The target is a SnoaL-like domain-containing protein from Thioalkalivibrio: MNQDNHAREIALQWIDAVERTARALDHPAHMDLVSKRVRVLGIPGFEAIGYDDWFRQCEHEFKDGVLKDVSYTGLRMRAATDRQIMFQTVERVEANDGTVIRRGLEVVLDKEPDGQWRVLQQRIMPDHEAMHYGLLDAGSSS

The starting binder is a nanobody: EVQLVESGGGVVQPGGSLRLSCVASRISASLNFMAWYRQTPGNQRDWLATILYYEPSRYADSVKGRFTVSRDNAKNTVYLQMNSLRPEDTALYYCRDFFRDYWGQGTLVTVSS

Computed backbone of the complex, before any changes:
Amino acid sequence: MNQDNHAREIALQWIDAVERTARALDHPAHMDLVSKRVRVLGIPGFEAIGYDDWFRQCEHEFKDGVLKDVSYTGLRMRAATDRQIMFQTVERVEANDGTVIRRGLEVVLDKEPDGQWRVLQQRIMPDHEAMHYGLLDAGSSS
Amino acid sequence: EVQLVESGGGVVQPGGSLRLSCVASRISASLNFMAWYRQTPGNQRDWLATILYYEPSRYADSVKGRFTVSRDNAKNTVYLQMNSLRPEDTALYYCRDFFRDYWGQGTLVTVSS
């Protein structure tokens, strides 16, 4: 019970830091929230995208004027231990061309030796899965 | 709204080659993770290839070794080089910006003798 409240607060703090660093276009600070061992899942053809490719992806989004805003809603805790926290959320990304995309994410945070919680795994959910879990409504896809 | 525009489709004999292009309709829209798909009548779109912004790429088994995806970020353009074409490659070909879910209108490739 206290573990669940603590895990939820950690997840919210990580989300807040992601939103702040993305809105500030602060790529180094944003990447400090990401494990060097990160696995980004859900990209067609790739079993996982690792830290170096994700670093470059985020750098592009921050510097090339692509990203306008990022926000997260619908936080759902799935599992927690002293070292790892899994949750689901809805990511809303607004691009500078006016496009707004919402998608379900499944996130695993890992507590690293320096005491910081960093994302170890981020899975981009197919829309039908996110709708099945109730994260997205049928009218939420763009 | 940004539109993706595919081009380069046409009629070609088996064993021939074509190069498809995909460009964003607005200069301010940068392409990101891009994918190619194809579709035959009455079927779902089949994934063919994905290219990341800095060019790592992956291919479906059915096209591996025959198709090559590439990109020119300065021109905001993604290409699909199709070699050793077969009649079963006849389809409408689409590009997609994965993170923004932009799709093009498609370009038709017909492979026939």
């Amino acid at each position: 019970m206290n573990q669940d409240n603590h895990a939820r607060e950690i997840a919210l703090q990580w989300i807040d830091a992601v939103e702040r660093t993305a809105r500030a276009l602060d790529h180094p600070a944003h990447m400090d929230l990401v494990s060097k061992r990160v696995r980004v899942l859900g990209i067609p053809g790739f079993e996982a995208i690792g830290y170096d490719d994700w670093f470059r992806q985020c750098e592009h989004e921050f510097k090339d004027g692509v990203l306008k805003d990022v926000s997260y809603t619908g936080l759902r805790m799935r599992a927690a231990t002293d070292r790892q926290i899994m949750f689901q959320t809805v990511e809303r990304v607004e691009a500078n061309d006016g496009t707004v995309i919402r998608r379900g994410l499944e996130v695993v945070l890992d507590k690293e030796p320096d005491g910081q919680w960093r994302v170890l795994q981020q899975r981009i959910m197919p829309d039908h899965e996110a709708m099945h879990y109730g994260l997205l409504d049928a009218g939420s896809s763009s | 709204e940004v539109q993706l525009v595919e081009s380069g489709g046409g009629v070609v004999q088996p064993g021939g080659s074509l190069r498809l292009s995909c460009v964003a309709s607005r200069i301010s829209a940068s392409l990101n993770f891009m994918a190619w798909y194809r579709q035959t009548p009455g079927n779902q779109r089949d994934w063919l290839a994905t290219i990341l912004y800095y060019e790592p790429s992956r291919y479906a088994d059915s096209v591996k070794g025959r198709f090559t995806v590439s990109r020119d970020n300065a021109k905001n353009t993604v290409y699909l080089q199709m070699n050793s074409l077969r009649p079963e490659d006849t389809a409408l070909y689409y590009c997609r910006d994965f993170f923004r879910d932009y799709w093009g209108q498609g370009t038709l490739v017909t492979v026939s003798s």

The site on the target includes a loop bearing I43, P44, G45 and F46, a helix running through D53, Q57, H60 and E61, the nearby D64, and strand residues such as R103 and I124. Each chain is numbered sequentially, with no antibody numbering scheme. All structures and binding outcomes here come from computation, not measurement. Each mutant is compared with its parent, the best design so far.

## Mutant 1

What happens when the binder takes Y53R in CDR2 and F99L in CDR3? The mutant ranks worse, and the parent stays.

Binder F99 lies against target I43, W54 and I124 and makes a backbone hydrogen bond to R103. Leucine keeps only I124. The new arginine still meets target H60 and adds a hydrogen bond to it, so reduced hydrophobic coverage at 99 is the likelier cause.

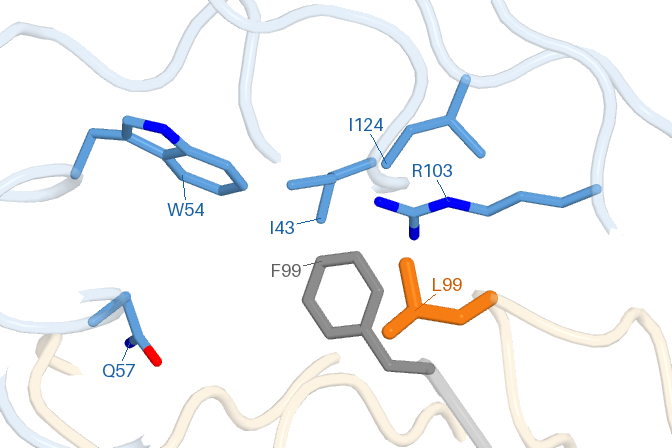
F99L beside target I43, W54, R103 and I124, with the old side chain gray, the new one orange and target residues blue. The close-ups each come from a single predicted structure, whose polar contacts are dashed; only those that persist from model to model count as bonds in the text.

## Mutant 2

How does the binder fare with F33A in CDR1, R58N in CDR2 and F98Y in CDR3? The set is predicted to be severely damaging.

Alanine gives up the ring's contacts with target I43 and Q57. Tyrosine at 98 bonds to the backbone of target G42 but loses I124 and R103, while asparagine stays on target G45 and F46. Lost packing at 33 and 98 may both contribute.

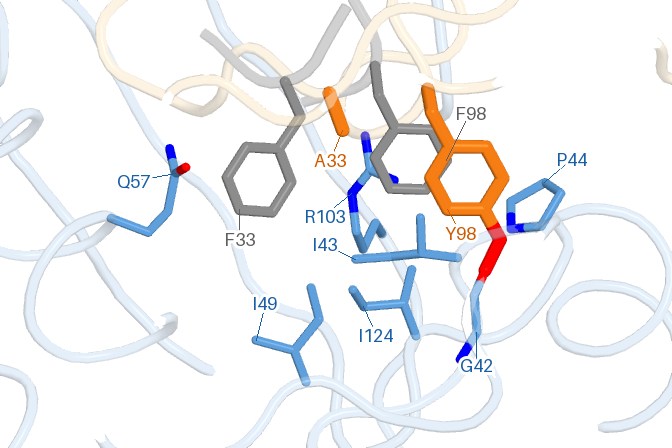
F98Y and F33A with target G42, I43, P44, Q57, R103 and I124.

## Mutant 3

What do the conservative substitutions L52M in CDR2 and Y102F in CDR3 do? They are expected to reduce affinity.

Binder L52 rests on target F46, I49 and D53, and methionine lets go of I49. Phenylalanine at 102 still touches target T99 but has no hydroxyl to bond with it. Either small loss could matter.

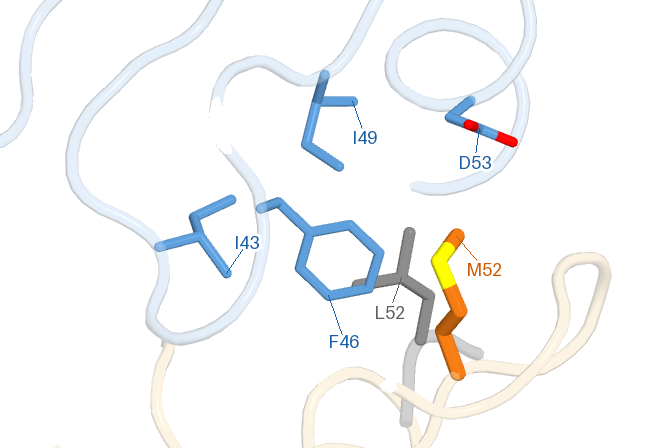
L52M among target I43, F46, I49 and D53.

## Mutant 4

How about A29V and L31P in CDR1, with Y54S in CDR2? The modelled interface improves, and this mutant becomes the parent.

Where leucine only grazes target H60, proline settles against both H60 and R56. Serine trades the tyrosine's contact with target R56 for hydrogen bonds to D53, and the binder backbone at 33 and 53 gains bonds to the same helix. Valine makes no lasting contact. A closer fit along the helix seems to outweigh lost bonds to target E61 and D64.

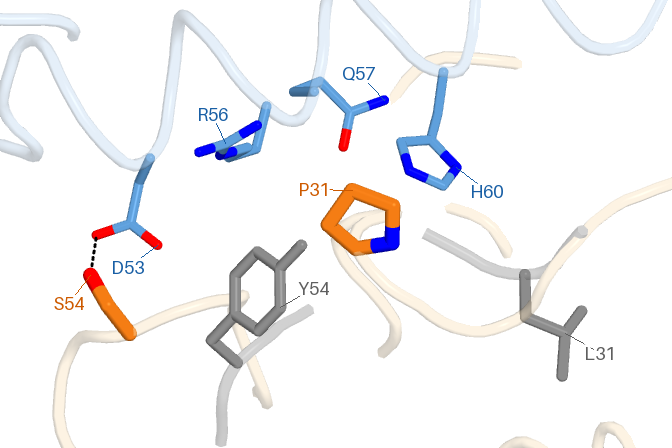
Y54S and L31P near target D53, R56, Q57 and H60, with the old binder superimposed on the new pose.

## Mutant 5

What follows from P31K in CDR1 and F99Y in CDR3? The pair ranks worse and is dropped.

Lysine forms a salt bridge with target D64, but it leaves R56, and binder R100 loses its own bridge to D64. Tyrosine at 99 picks up target E61 and loses I43. Leucine at 99 also loses I43, which suggests that this hydrophobic contact matters.

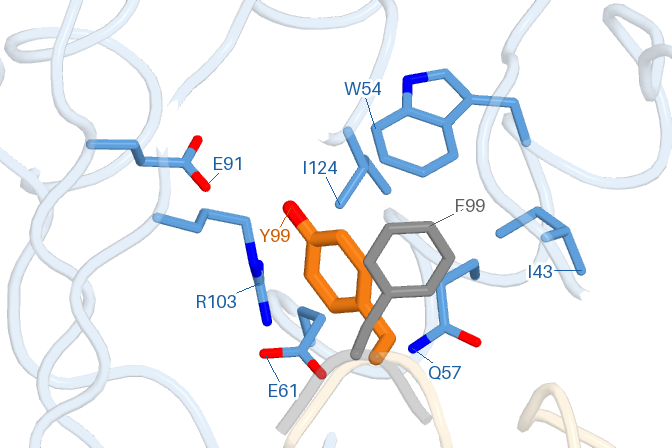
F99Y surrounded by target I43, W54, Q57, E61, R103 and I124.

## Mutant 6

Where do S30G in CDR1 and R100K in CDR3 leave the design? They are predicted to be tolerated, with no clear gain, so the parent stays.

Lysine preserves the arginine's salt bridge to target D64, adds another to E61 and bonds to H60. Glycine removes only a glancing contact with H60. The extra polar contacts may be worth little because charged groups must shed water to form them.

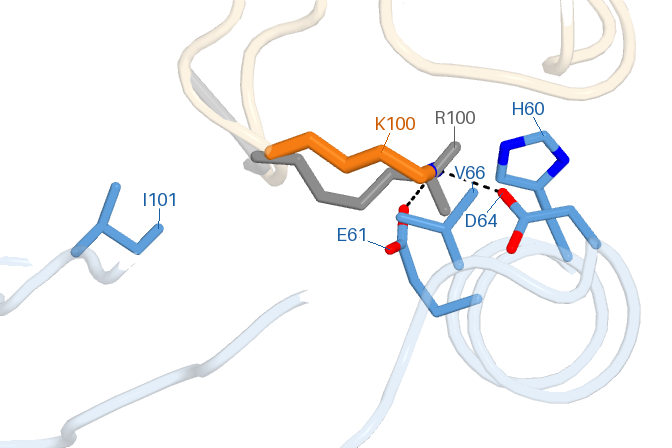
R100K facing target H60, E61, D64 and V66.

## Mutant 7

What is the effect of F33R in CDR1 with T50L in CDR2? The mutant ranks far worse.

No reliable bound arrangement emerges, so there are no new contacts to inspect. In the parent, binder F33 touches target I43, I49, D53 and Q57, while binder T50 bonds to the backbone of target P44. Placing a charge on a partly hydrophobic patch and removing the threonine hydroxyl are both plausible causes.

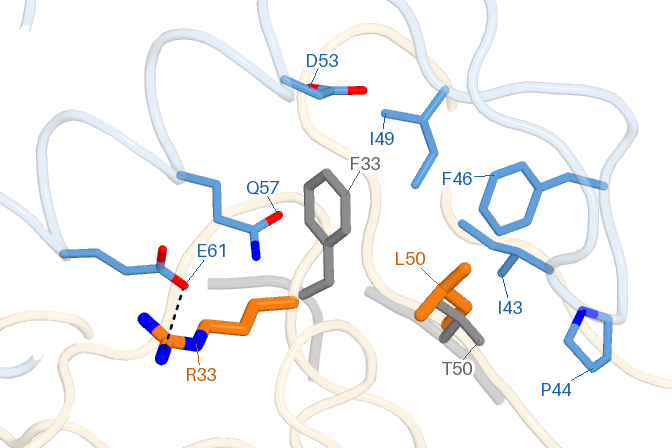
F33R and T50L with target I43, P44, F46, I49, D53 and Q57.

## Mutant 8

How does the design respond to S30T and N32G, both in CDR1? The pair is expected to enhance affinity and is carried forward.

In the parent, serine hardly reaches target H60 and asparagine bonds to Q57. Both new residues make backbone hydrogen bonds to H60, although binder P31 loses its packing on the helix. Glycine's flexibility may let the loop turn its backbone toward the histidine, but neither substitution is tested alone.

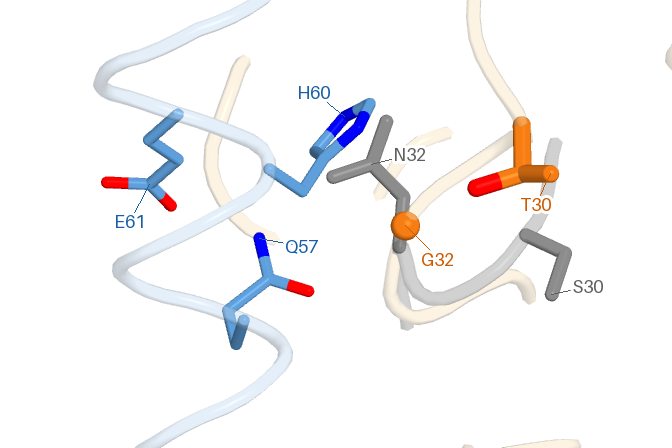
N32G and S30T alongside target Q57, H60 and E61.

## Mutant 9

What if CDR1 takes F33I and M34I? The change is predicted to be advantageous, making this the new parent.

Isoleucine at 33 keeps the packing and backbone bond to target Q57 but gives up I49 and D53. Position 34 has no persistent target contact before or after. Binder F98 gains contact with target I124, yet the contacts alone do not clearly explain the improvement.

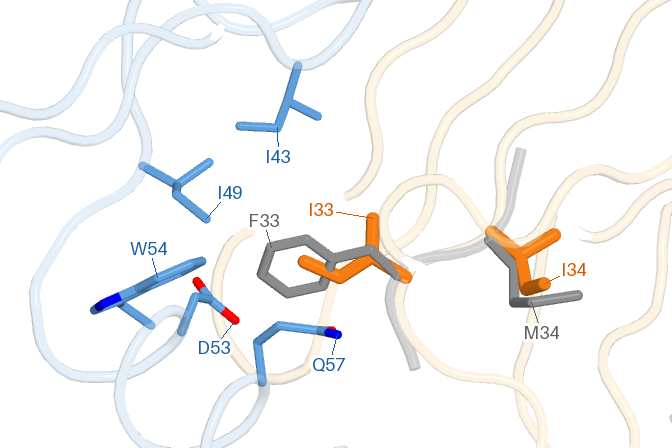
F33I and M34I with target I43, I49, D53, W54 and Q57.

## Mutant 10

What comes of pairing E55G in CDR2 with R100K in CDR3? The ranking is essentially unchanged, and neither substitution is kept.

Glycine removes a negative charge close to target D53, but also a backbone bond to it, and these effects may cancel. Lysine again bridges target E61 and D64 without a net gain for the mutant, suggesting that either positive side chain serves at 100.

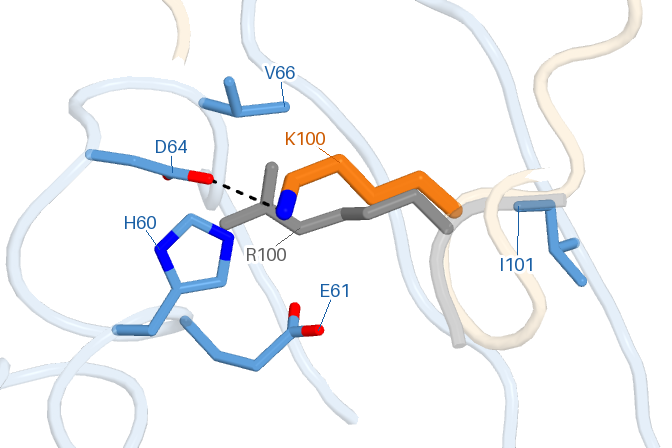
R100K next to target H60, E61, D64, V66 and I101.

## Mutant 11

How do I33L in CDR1 and T50M and S57V in CDR2 play out? The modelled interface deteriorates sharply.

Methionine touches target P44 and F46 but lacks the threonine's bond to the P44 backbone. Leucine shifts its packing from target Q57 to I43, and valine loses a faint contact with F46. Binder T30 also loses its bonds to target H60. As with T50L, the missing hydroxyl is a suspect, though not the only one.

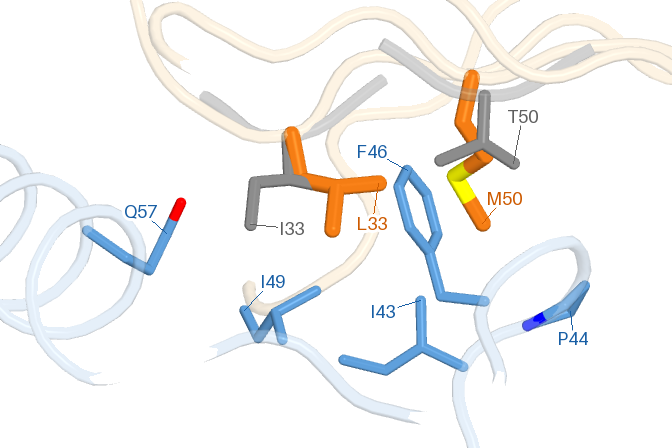
I33L and T50M near target I43, P44, F46 and Q57.

## Mutant 12

What do the larger side chains of L52W and S54R bring to CDR2? They are expected to reduce affinity greatly.

Tryptophan reaches the same target residues as leucine: F46, I49 and D53. Arginine replaces a backbone bond to target D53 with a salt bridge, but sits near the positive R56. Meanwhile, CDR1 loses hydrogen bonds to target H60 and Q57, so the added bulk may disturb the fit along the helix.

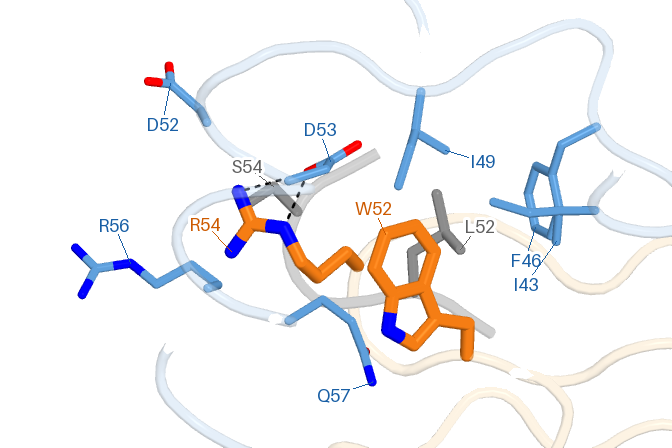
L52W and S54R with target F46, I49, D53 and R56.

## Mutant 13

Where does a mutant with T50V, E55Y and R58N, all in CDR2, land? It ranks far worse than the parent.

Valine has nearly the shape of threonine and still touches target F46, but its side chain cannot bond to P44. Tyrosine exchanges a backbone bond to target D53 for packing. Asparagine keeps the contacts with target G45 and F46 and even adds a hydrogen bond. The hydroxyl at 50 again looks important, although R58N also features in another large drop.

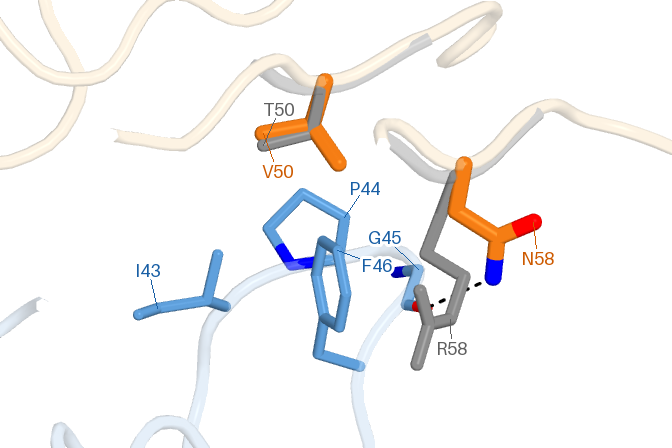
T50V and R58N along target I43, P44, G45 and F46.

## Mutant 14

What results from I33V in CDR1 with L52E and R58L in CDR2? The combination is predicted to be highly damaging.

Glutamate loses target F46 and brings a negative charge close to D53, a likely repulsion. Leucine at 58 leaves target G45 and F46, and valine moves from Q57 to F46 and D53. The binder changes position on the target, and its T50 loses the bond to P44.

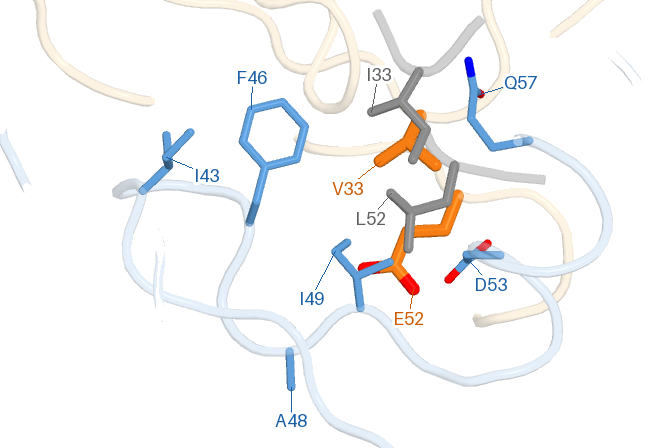
L52E and I33V among target F46, I49, D53 and Q57.

## Mutant 15

How does the binder do with P31I in CDR1 and F98T and D101S in CDR3? Its modelled interface deteriorates greatly, and the parent stays.

Binder F98 covers target I43, P44 and I124, whereas threonine only brushes R103. Serine retains little of the aspartate's contact with target I101. Isoleucine gains a backbone bond to target H60, but the pose moves and binder T30 and I33 lose their bonds to the helix. Removing the aromatic ring is probably a major cost.

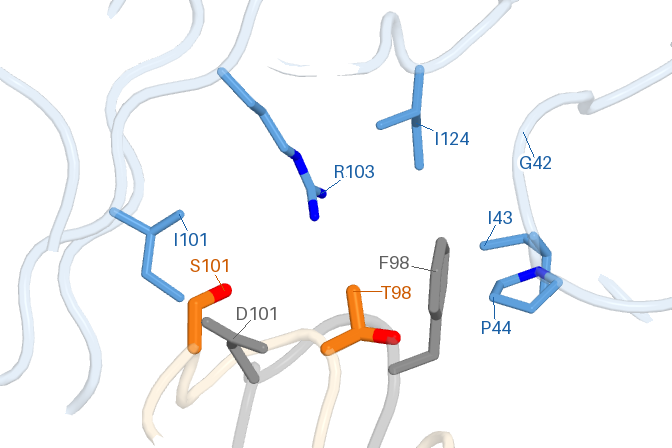
F98T and D101S with target I43, P44, I101, R103 and I124.

## The resulting design

The best design overall is mutant 9: EVQLVESGGGVVQPGGSLRLSCVASRISVTPGIIAWYRQTPGNQRDWLATILYSEPSRYADSVKGRFTVSRDNAKNTVYLQMNSLRPEDTALYYCRDFFRDYWGQGTLVTVSS

It carries A29V, S30T, L31P, N32G, F33I, M34I and Y54S. It ranks far better than the start, and its interface is predicted with confidence.

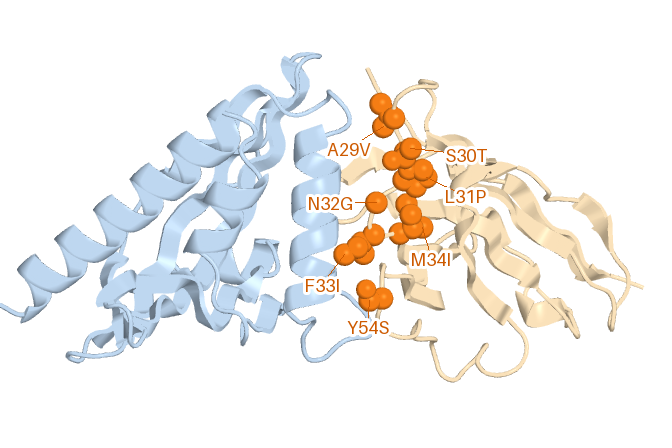
The final complex, with the target pale blue, the binder pale orange and side chains that differ from the start as orange spheres.

Because every mutant combines substitutions, the preferences of single positions are inferences. The predictions favor phenylalanines at binder 98 and 99 over the hydrophobic patch of target I43, P44, W54 and I124. Along the target's P44 to F46 stretch, beside the binder's unchanged W47, they favor a hydrogen-bonding threonine at 50, leucine at 52 and arginine at 58.

Against the helix, they favor loops that offer backbone hydrogen bonds to target D53, Q57 and H60, here with binder T30, P31, G32, I33 and S54. Either arginine or lysine at binder 100 suits the acidic E61 and D64 of the target. The changes to avoid, by these predictions, are nonpolar replacements at 50, bulk or negative charge at 52, shorter side chains at 58, and smaller or hydroxyl-bearing ones at 98 and 99.